# Shaping a minibinder against an Oxalobacteraceae dUTPase

A tryptophan, with its broad aromatic ring, is the landmark of this mostly helical site on a dUTPase from Oxalobacteraceae. Facing it is a 71-residue minibinder. Nothing here has been assayed: the structures and all effects on binding are computed predictions.

Target: MGEALDHLGWKWWKKQVADEAQASIELIDILHFLLSHELVQAKGDIELAAERLVAVSKPHQTSVQFDGKAHLLDDDPRSLFELLAGLASVRRSELRVLEACFRAMNMTWNQVYVQYVSKNVLNIFRQEHGYTDGSYVEEWFGQEDNVHLAEITTSLDSASANFSDDLKRQLAERYQAACSAATKA

Starting binder: DDDDDDDDDEEEEEEEEEKMVKKLAAALLSGDPGAIALVKEVINKYDDDEDNEFAYRVFLLYLLAQLKKNQ

Predicted complex (target, then binder):
Amino acid sequence: MGEALDHLGWKWWKKQVADEAQASIELIDILHFLLSHELVQAKGDIELAAERLVAVSKPHQTSVQFDGKAHLLDDDPRSLFELLAGLASVRRSELRVLEACFRAMNMTWNQVYVQYVSKNVLNIFRQEHGYTDGSYVEEWFGQEDNVHLAEITTSLDSASANFSDDLKRQLAERYQAACSAATKA
Amino acid sequence: DDDDDDDDDEEEEEEEEEKMVKKLAAALLSGDPGAIALVKEVINKYDDDEDNEFAYRVFLLYLLAQLKKNQ
């Protein structure tokens, strides 16, 4: 009995950690989509895009109406993620809900920036190395590229003006090494 | 009749803010290290203070600049 409960508790703990990491990645992907959409609508004018995003956030609301219900913006992270997903299913991009998700995850603006830049660098790196034509190698030494991205990001000074370039350089080093090892096998 | 002073002050502040945001946007797109340092100072000082509309606008501007540079 105790061993079975300990095993189930360990599985629940592992699932909780994985859910939080996955949630973080998903929030950053949604942020990227939201900002990309606003930039297209503003025809590449980042000043106008930022102004429009602030304008939709100006009325500080404690809730958002969706599907006939008021959803609180200071709710738990899982409830906020469900709201965000529901809004996305009807093509509503709600910066207020996304910000509420970041707050519920205890992510600062600097942490959001760091993860956002890191993901953008990886996305471009993938495109430059054959992601679209299927030649991109997604696992490097048995780990997905996202794992390598996280390790490199943690090792760098995110306050440095060279953060993005250093991240790209280290990704390229690991990728080249992984590709060289694969051809030898 | 003579509400000009309050209205004029608000218009001047909005014009100055817009001019600052324009300059900052151009500098961020060019990769100016001074602009990047300034934005990070603002982000660190006013982090999570969405009530500070200027700081939040600067934060969003920075993210948008990074997106545009990488396209």
């Amino acid at each position: 009995m105790g061993e079975a409960l300990d095993h189930l508790g360990w599985k629940w703990w592992k699932k909780q950690v994985a859910d939080e990491a996955q949630a973080s990645i998903e929030l950053i992907d949604i942020l990227h989509f939201l900002l990309s959409h606003e930039l297209v609508q503003a025809k590449g004018d980042i000043e106008l895009a930022a102004e429009r995003l602030v304008a939709v956030s100006k009325p500080h609301q404690t809730s958002v109406q969706f599907d006939g219900k008021a959803h609180l913006l200071d709710d738990d992270p899982r409830s906020l993620f469900e709201l965000l997903a529901g809004l996305a299913s009807v093509r509503r991009s709600e910066l207020r809900v996304l910000e509420a998700c970041f707050r519920a995850m205890n992510m600062t603006w600097n942490q959001v920036y760091v993860q956002y830049v890191s993901k953008n660098v990886l996305n471009i790196f993938r495109q430059e190395h054959g992601y679209t034509d299927g030649s991109y190698v997604e696992e490097w030494f048995g780990q997905e590229d996202n794992v390598h991205l996280a390790e490199i990001t943690t090792s760098l000074d995110s306050a440095s003006a060279n953060f993005s370039d250093d991240l790209k350089r280290q990704l390229a080093e690991r990728y080249q090494a992984a590709c060289s090892a694969a051809t030898k096998a | 009749d003579d509400d000009d002073d309050d209205d004029d002050d608000e218009e001047e502040e909005e014009e100055e803010e817009e001019k600052m945001v324009k300059k900052l946007a151009a500098a961020l797109l060019s990769g100016d290290p001074g602009a990047i340092a300034l934005v990070k100072e603002v982000i660190n000082k006013y982090d999570d203070d969405e009530d500070n509309e200027f700081a939040y606008r600067v934060f969003l501007l920075y993210l948008l600049a990074q997106l545009k540079k990488n396209q």

The tryptophan is the target's W109. Each design introduces mutations into the template, meaning the best binder so far, and is compared with it.

## Design 1: L64→P

L64, in the binder's third helix, rests against the target's L35, I46, A49 and A50. With L64→P, the predicted hold on the target is far looser.

The variant finds no reliable placement. Proline lacks a backbone NH and probably disrupts the helix, besides removing the leucine's nonpolar bulk.

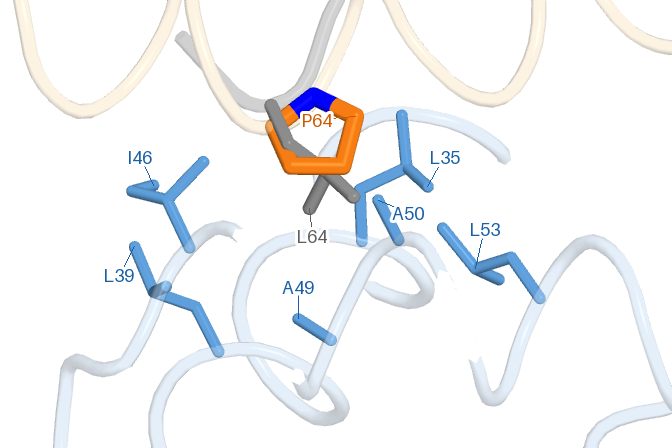
L64→P near the target's L35, I46, A49 and A50, with the old side chain gray, the new one orange and target residues blue. Throughout, dashed lines are the polar contacts of just the one model drawn; a bond that most other predictions lack is treated as absent in the text.

## Design 2: K40→Y, D47→E, D48→T

K40, in helix 2, touches the target's Y113 and hydrogen-bonds to the backbone of S158 and A159. In the following loop, D47 meets the target's T108 and bonds to the W109 backbone, while D48 only grazes this region. As a result of these mutations, predicted affinity is neither gained nor lost.

Y40 hydrogen-bonds to the target's S158, E47 retains only T108, and T48 makes no lasting contact. Gains and losses may cancel. The template stays.

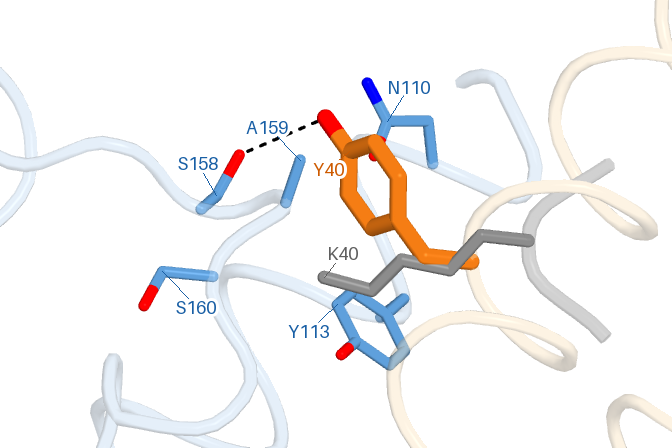
K40→Y with the target's N110, Y113, S158 and A159.

## Design 3: L63→E

L63, in helix 3, lies against the target's L35, Y113 and Y116. The computed effect of L63→E on affinity is strongly detrimental.

Glutamate still reaches L35 and Y116 but leaves Y113, which also loses its hydrogen bond to the binder's Y62. Burying a charge among these largely nonpolar side chains is probably costly.

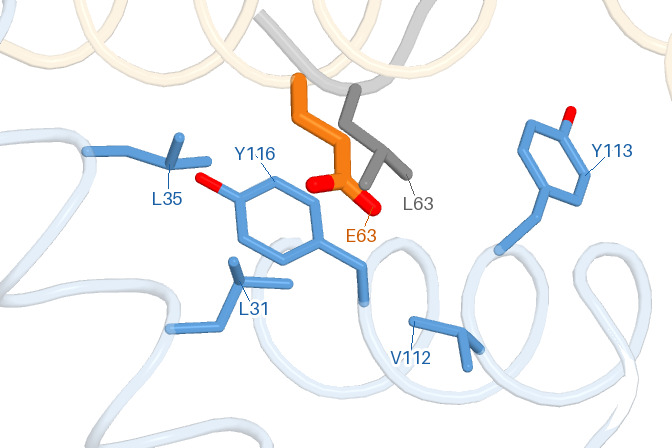
L63→E with the target's L35, Y113 and Y116.

## Design 4: Y46→F, L61→A, L64→H

The binder's Y46, in helix 2, brushes the target's W109. L61, in helix 3, shares the target's I46 and A50 with L64. Given these mutations, the variant is expected to fall far short of the template in binding.

The binder shifts, and its first helix loses contacts with the target's I46 and E47. F46 has no steady partner, A61 hardly reaches I46, and H64 meets only G44 and I46. Losing both leucines plausibly undermines the nonpolar core, though their effects cannot be separated.

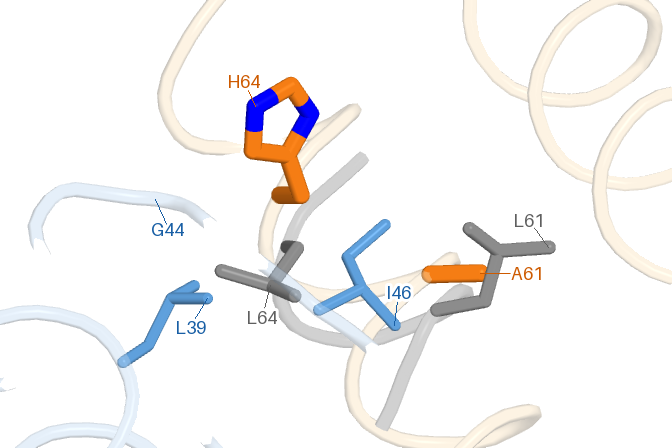
L64→H and L61→A near the target's L39, G44 and I46, with the template superposed on the variant's pose.

## Design 5: L29→F, L60→M, L61→A

L29, in helix 1, touches the target's I46. In helix 3, L60 meets the target's L53 and L95, and L61 covers I46 and A50. According to the prediction, these mutations make the binder much worse at holding the target.

No dependable binding arrangement emerges. All the replacements are nonpolar, which suggests that shape matters as well as hydrophobicity.

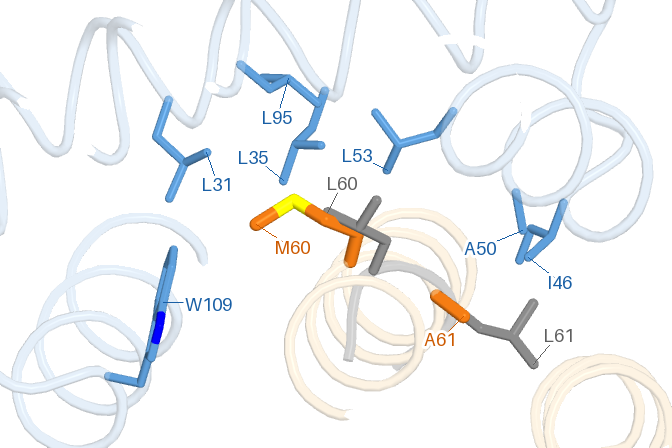
L60→M and L61→A with the target's I46, A50, L53 and L95.

## Design 6: E18→D, K40→T, L64→Y

E18, in helix 1, sits near the target's similarly charged E51. K40 bonds to the target's S158–A159 backbone, and L64 occupies the patch around L35. With these mutations, the modelled hold is far looser.

D18 withdraws from the target, and T40 touches A159 without lysine's hydrogen bonds. Y64 adds the target's L39 and L53 and bonds to the L35 backbone. Extra contacts need not mean a better fit: the ring may crowd the patch, although the other mutations could contribute.

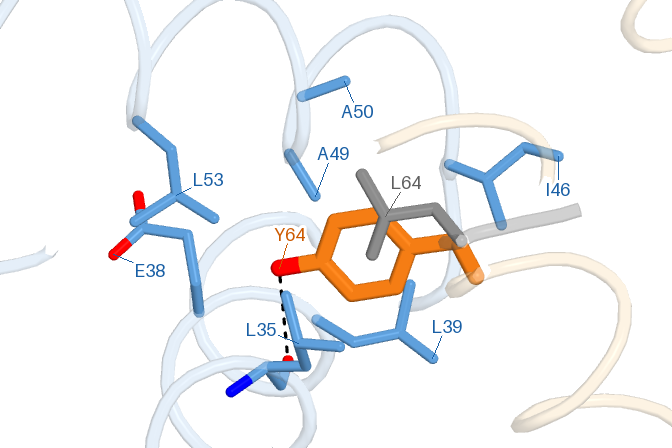
L64→Y among the target's L35, L39, I46, A49, A50 and L53.

## Design 7: L29→M, L67→P, K68→Y

L29 touches the target's I46. Late in helix 3, L67 covers the target's L35, S36 and L39, while K68 lies against I46 and bonds to the G44 backbone. As a result of these mutations, predicted affinity is lost.

M29 keeps I46 and Y68 keeps the backbone bond, but P67 only skims L39. Proline is the likeliest cause, since it removes packing and can distort the helix.

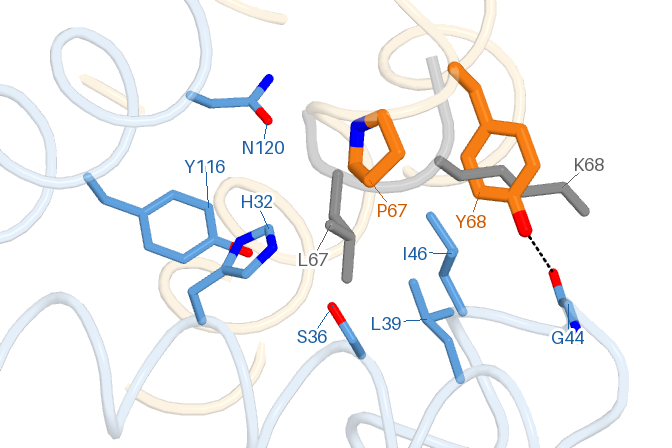
K68→Y and L67→P with the target's S36, L39, G44 and I46.

## Design 8: N44→E, L61→F, L63→K

N44, in helix 2, makes a glancing contact with the target's N110. L61 meets the target's I46 and A50, and L63 meets L35, Y113 and Y116. The expected effect of these mutations on affinity is severely detrimental.

The model cannot place the variant with confidence. Lysine may bring the same burial problem as glutamate at position 63, and phenylalanine may be too bulky at 61.

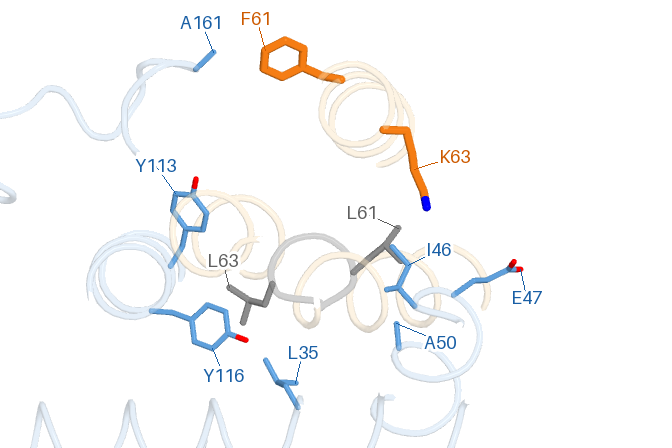
L61→F and L63→K near the target's L35, I46, Y113 and Y116, with the variant superposed on the template's pose.

## Design 9: R57→K

R57, in helix 3, leans on the target's V54. Given R57→K, the variant is expected to roughly equal the template in binding.

Lysine keeps that contact, probably because it too offers a long aliphatic stem with a positive tip. The template retains arginine.

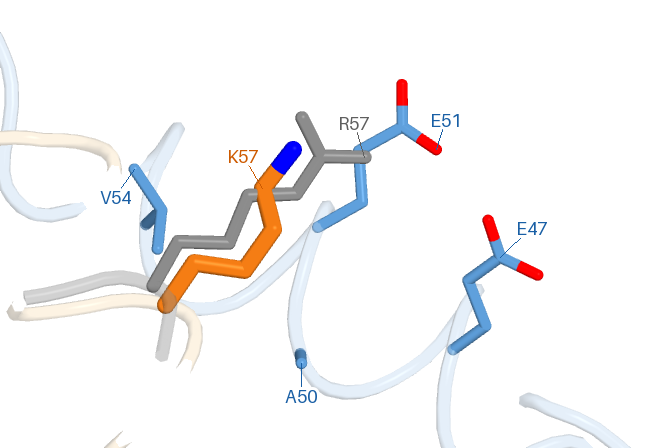
R57→K with the target's E47, A50, E51 and V54.

## Design 10: E50→R

E50, in the loop before helix 3, forms a salt bridge with the target's R103 but also lies near its negative E99. According to the prediction, E50→R makes the binder better at holding the target.

Arginine reverses the arrangement, pairing with E99 while sitting near the positive R103. It also hydrogen-bonds to the target's M107 backbone and lies against W109. These additions apparently outweigh the hydrogen bonds lost by the binder's D47 and Y56. This design becomes the template.

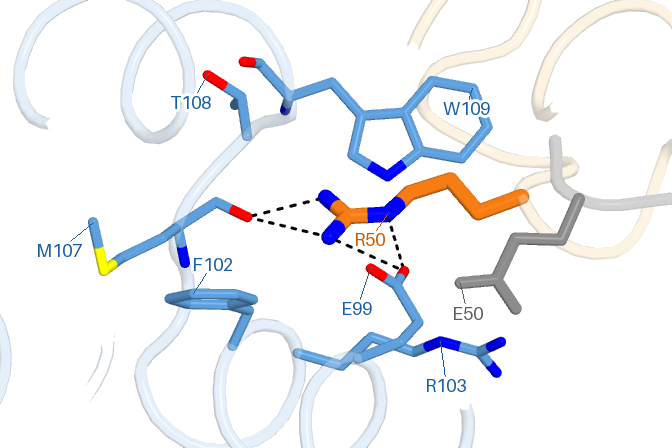
E50→R with the target's E99, R103, M107 and W109.

## Design 11: A37→K, N44→D, L63→N

In helix 2, A37 has no regular target partner and N44 grazes the target's N110. L63 rests on the target's L35, Y113 and Y116. With these mutations, the predicted hold is neither tighter nor looser.

K37 remains free, D44 hydrogen-bonds to N110, and N63 touches only Y116. Position 63 seems to tolerate a neutral polar group, although the new bond may mask a cost. None of these mutations is adopted here.

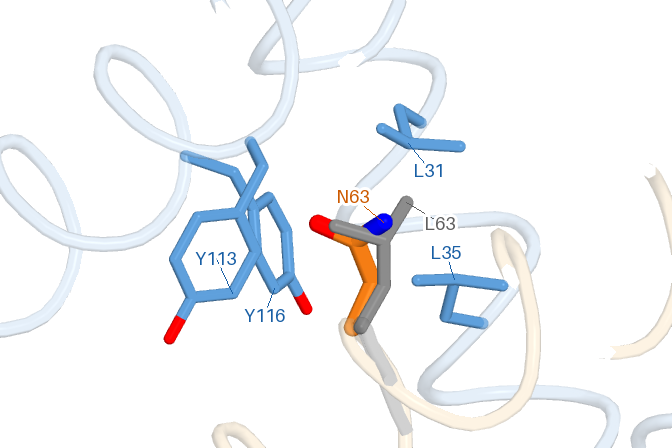
L63→N with the target's L35, Y113 and Y116.

## Design 12: I36→N, L63→N, Q66→W

I36, in helix 2, scarcely reaches the target's A161. L63 sits among the target's L35, Y113 and Y116, and Q66, a helical turn later, touches V117. As a result of these mutations, predicted affinity is gained.

W66 spreads across the target's Y116, V117, N120 and V121 and hydrogen-bonds to S164, suiting a surface of mixed polarity. N36 bonds to the target's A159 backbone, while N63 keeps L35 and Y116. The tryptophan is a plausible contributor, but no mutation is isolated. All three enter the template.

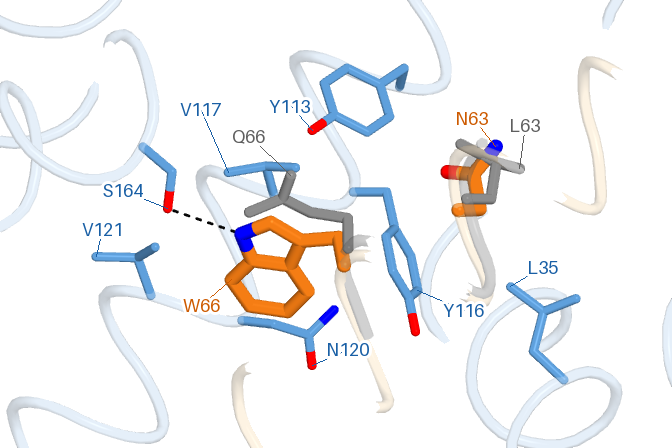
Q66→W and L63→N with the target's L35, Y116, V117, N120, V121 and S164.

## Design 13: R57→A

In this template, R57 stretches over the target's A50, E51 and V54. The computed effect of R57→A on affinity is heavily detrimental.

Alanine retains only V54, and the binder's distant N36 loses its contacts. Since lysine served earlier, the position probably needs length, positive charge near the target's E51, or both.

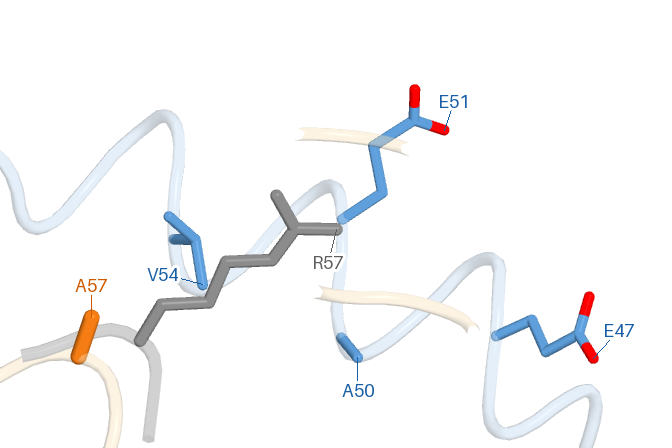
R57→A with the target's A50, E51 and V54.

## Design 14: R50→M, N63→F, L67→I

R50 pairs with the target's E99, bonds to the M107 backbone and touches R103, T108 and W109. N63 meets the target's L35 and Y116, and L67 covers L35, S36 and L39. Given these mutations, the variant is expected to bind far less well than the template.

M50 preserves much of the packing but neither polar bond. F63 adds the target's Y113, and I67 trades S36 for H32. The lost arginine is a reasonable suspect, though its share is unresolved.

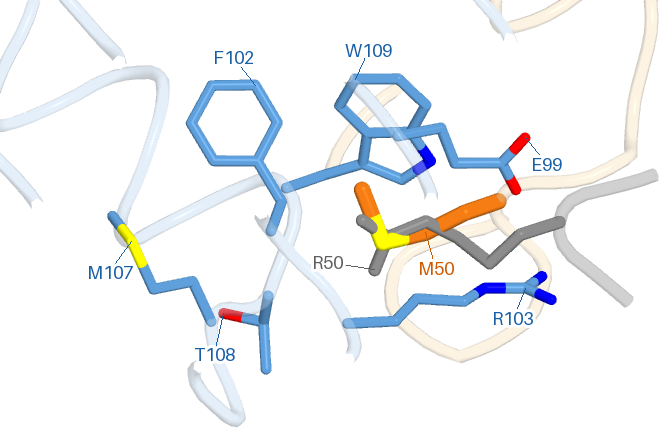
R50→M with the target's E99, R103, M107 and W109.

## Design 15: K40→R, R50→D, W66→Y

K40 now hydrogen-bonds to the target's N110 and S158 backbone. R50 pairs with the target's E99, and W66 spans the surface from Y116 to S164. According to the prediction, these mutations make the binder much worse at holding the target.

R40 bonds to the target's S158–A159 backbone. D50 keeps just a backbone hydrogen bond with W109, and Y66 touches only N120. The changes at 50 and 66 may both contribute.

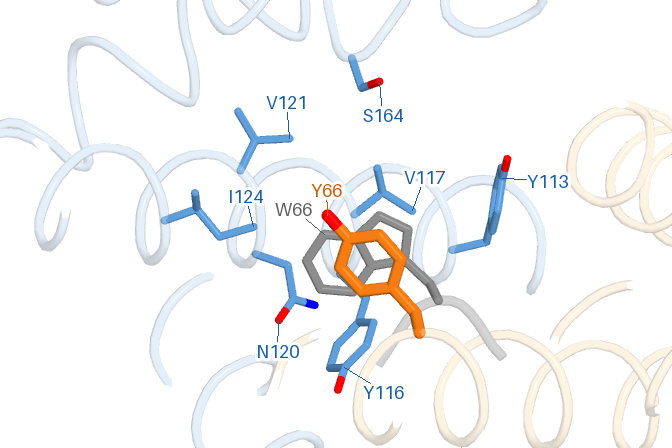
W66→Y with the target's Y116, V117, N120, V121 and S164.

## Design 16: A25→L

A25, in helix 1, sits against the target's I46. With A25→L, the modelled hold is far looser.

Leucine also reaches the target's E47, but the binder's N36, E53 and R57 each lose a contact elsewhere. The larger side chain may wedge the partners slightly apart. The template stays.

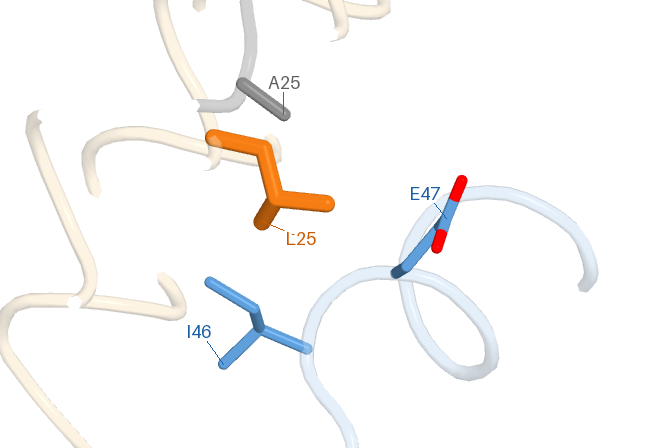
A25→L with the target's I46 and E47.

## What the target asks of a binder

The best design overall is Design 12, carrying I36→N, E50→R, L63→N and Q66→W. It is predicted to bind better than the starting binder, with a confidently modelled interface.

Final binder: DDDDDDDDDEEEEEEEEEKMVKKLAAALLSGDPGANALVKEVINKYDDDRDNEFAYRVFLLYNLAWLKKNQ

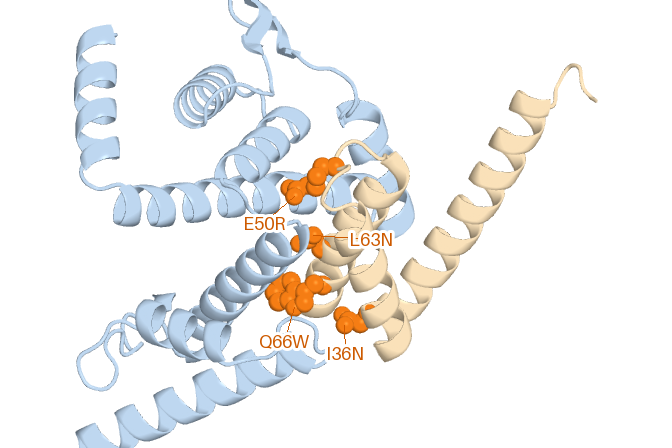
The final complex, with the target pale blue, the binder pale orange and side chains that differ from the start as orange spheres.

The predictions favor an intact third helix, with leucines at 60, 61, 64 and 67 covering the target's nonpolar surface around L35, I46 and L53, although most were varied only in combination. The binder's I43, A55, Y56 and F59 surround the target's W109, but their importance is untested.

Around this core, the models prefer arginine at 50 to reach the target's E99 and M107 backbone, a long positive side chain at 57, and a small one at 25. They also favor, as a set, tryptophan at 66 with asparagines at 36 and 63.

The predictions argue against proline in helix 3, charge at 63, bulk at 25, and shrinking or enlarging the core leucines.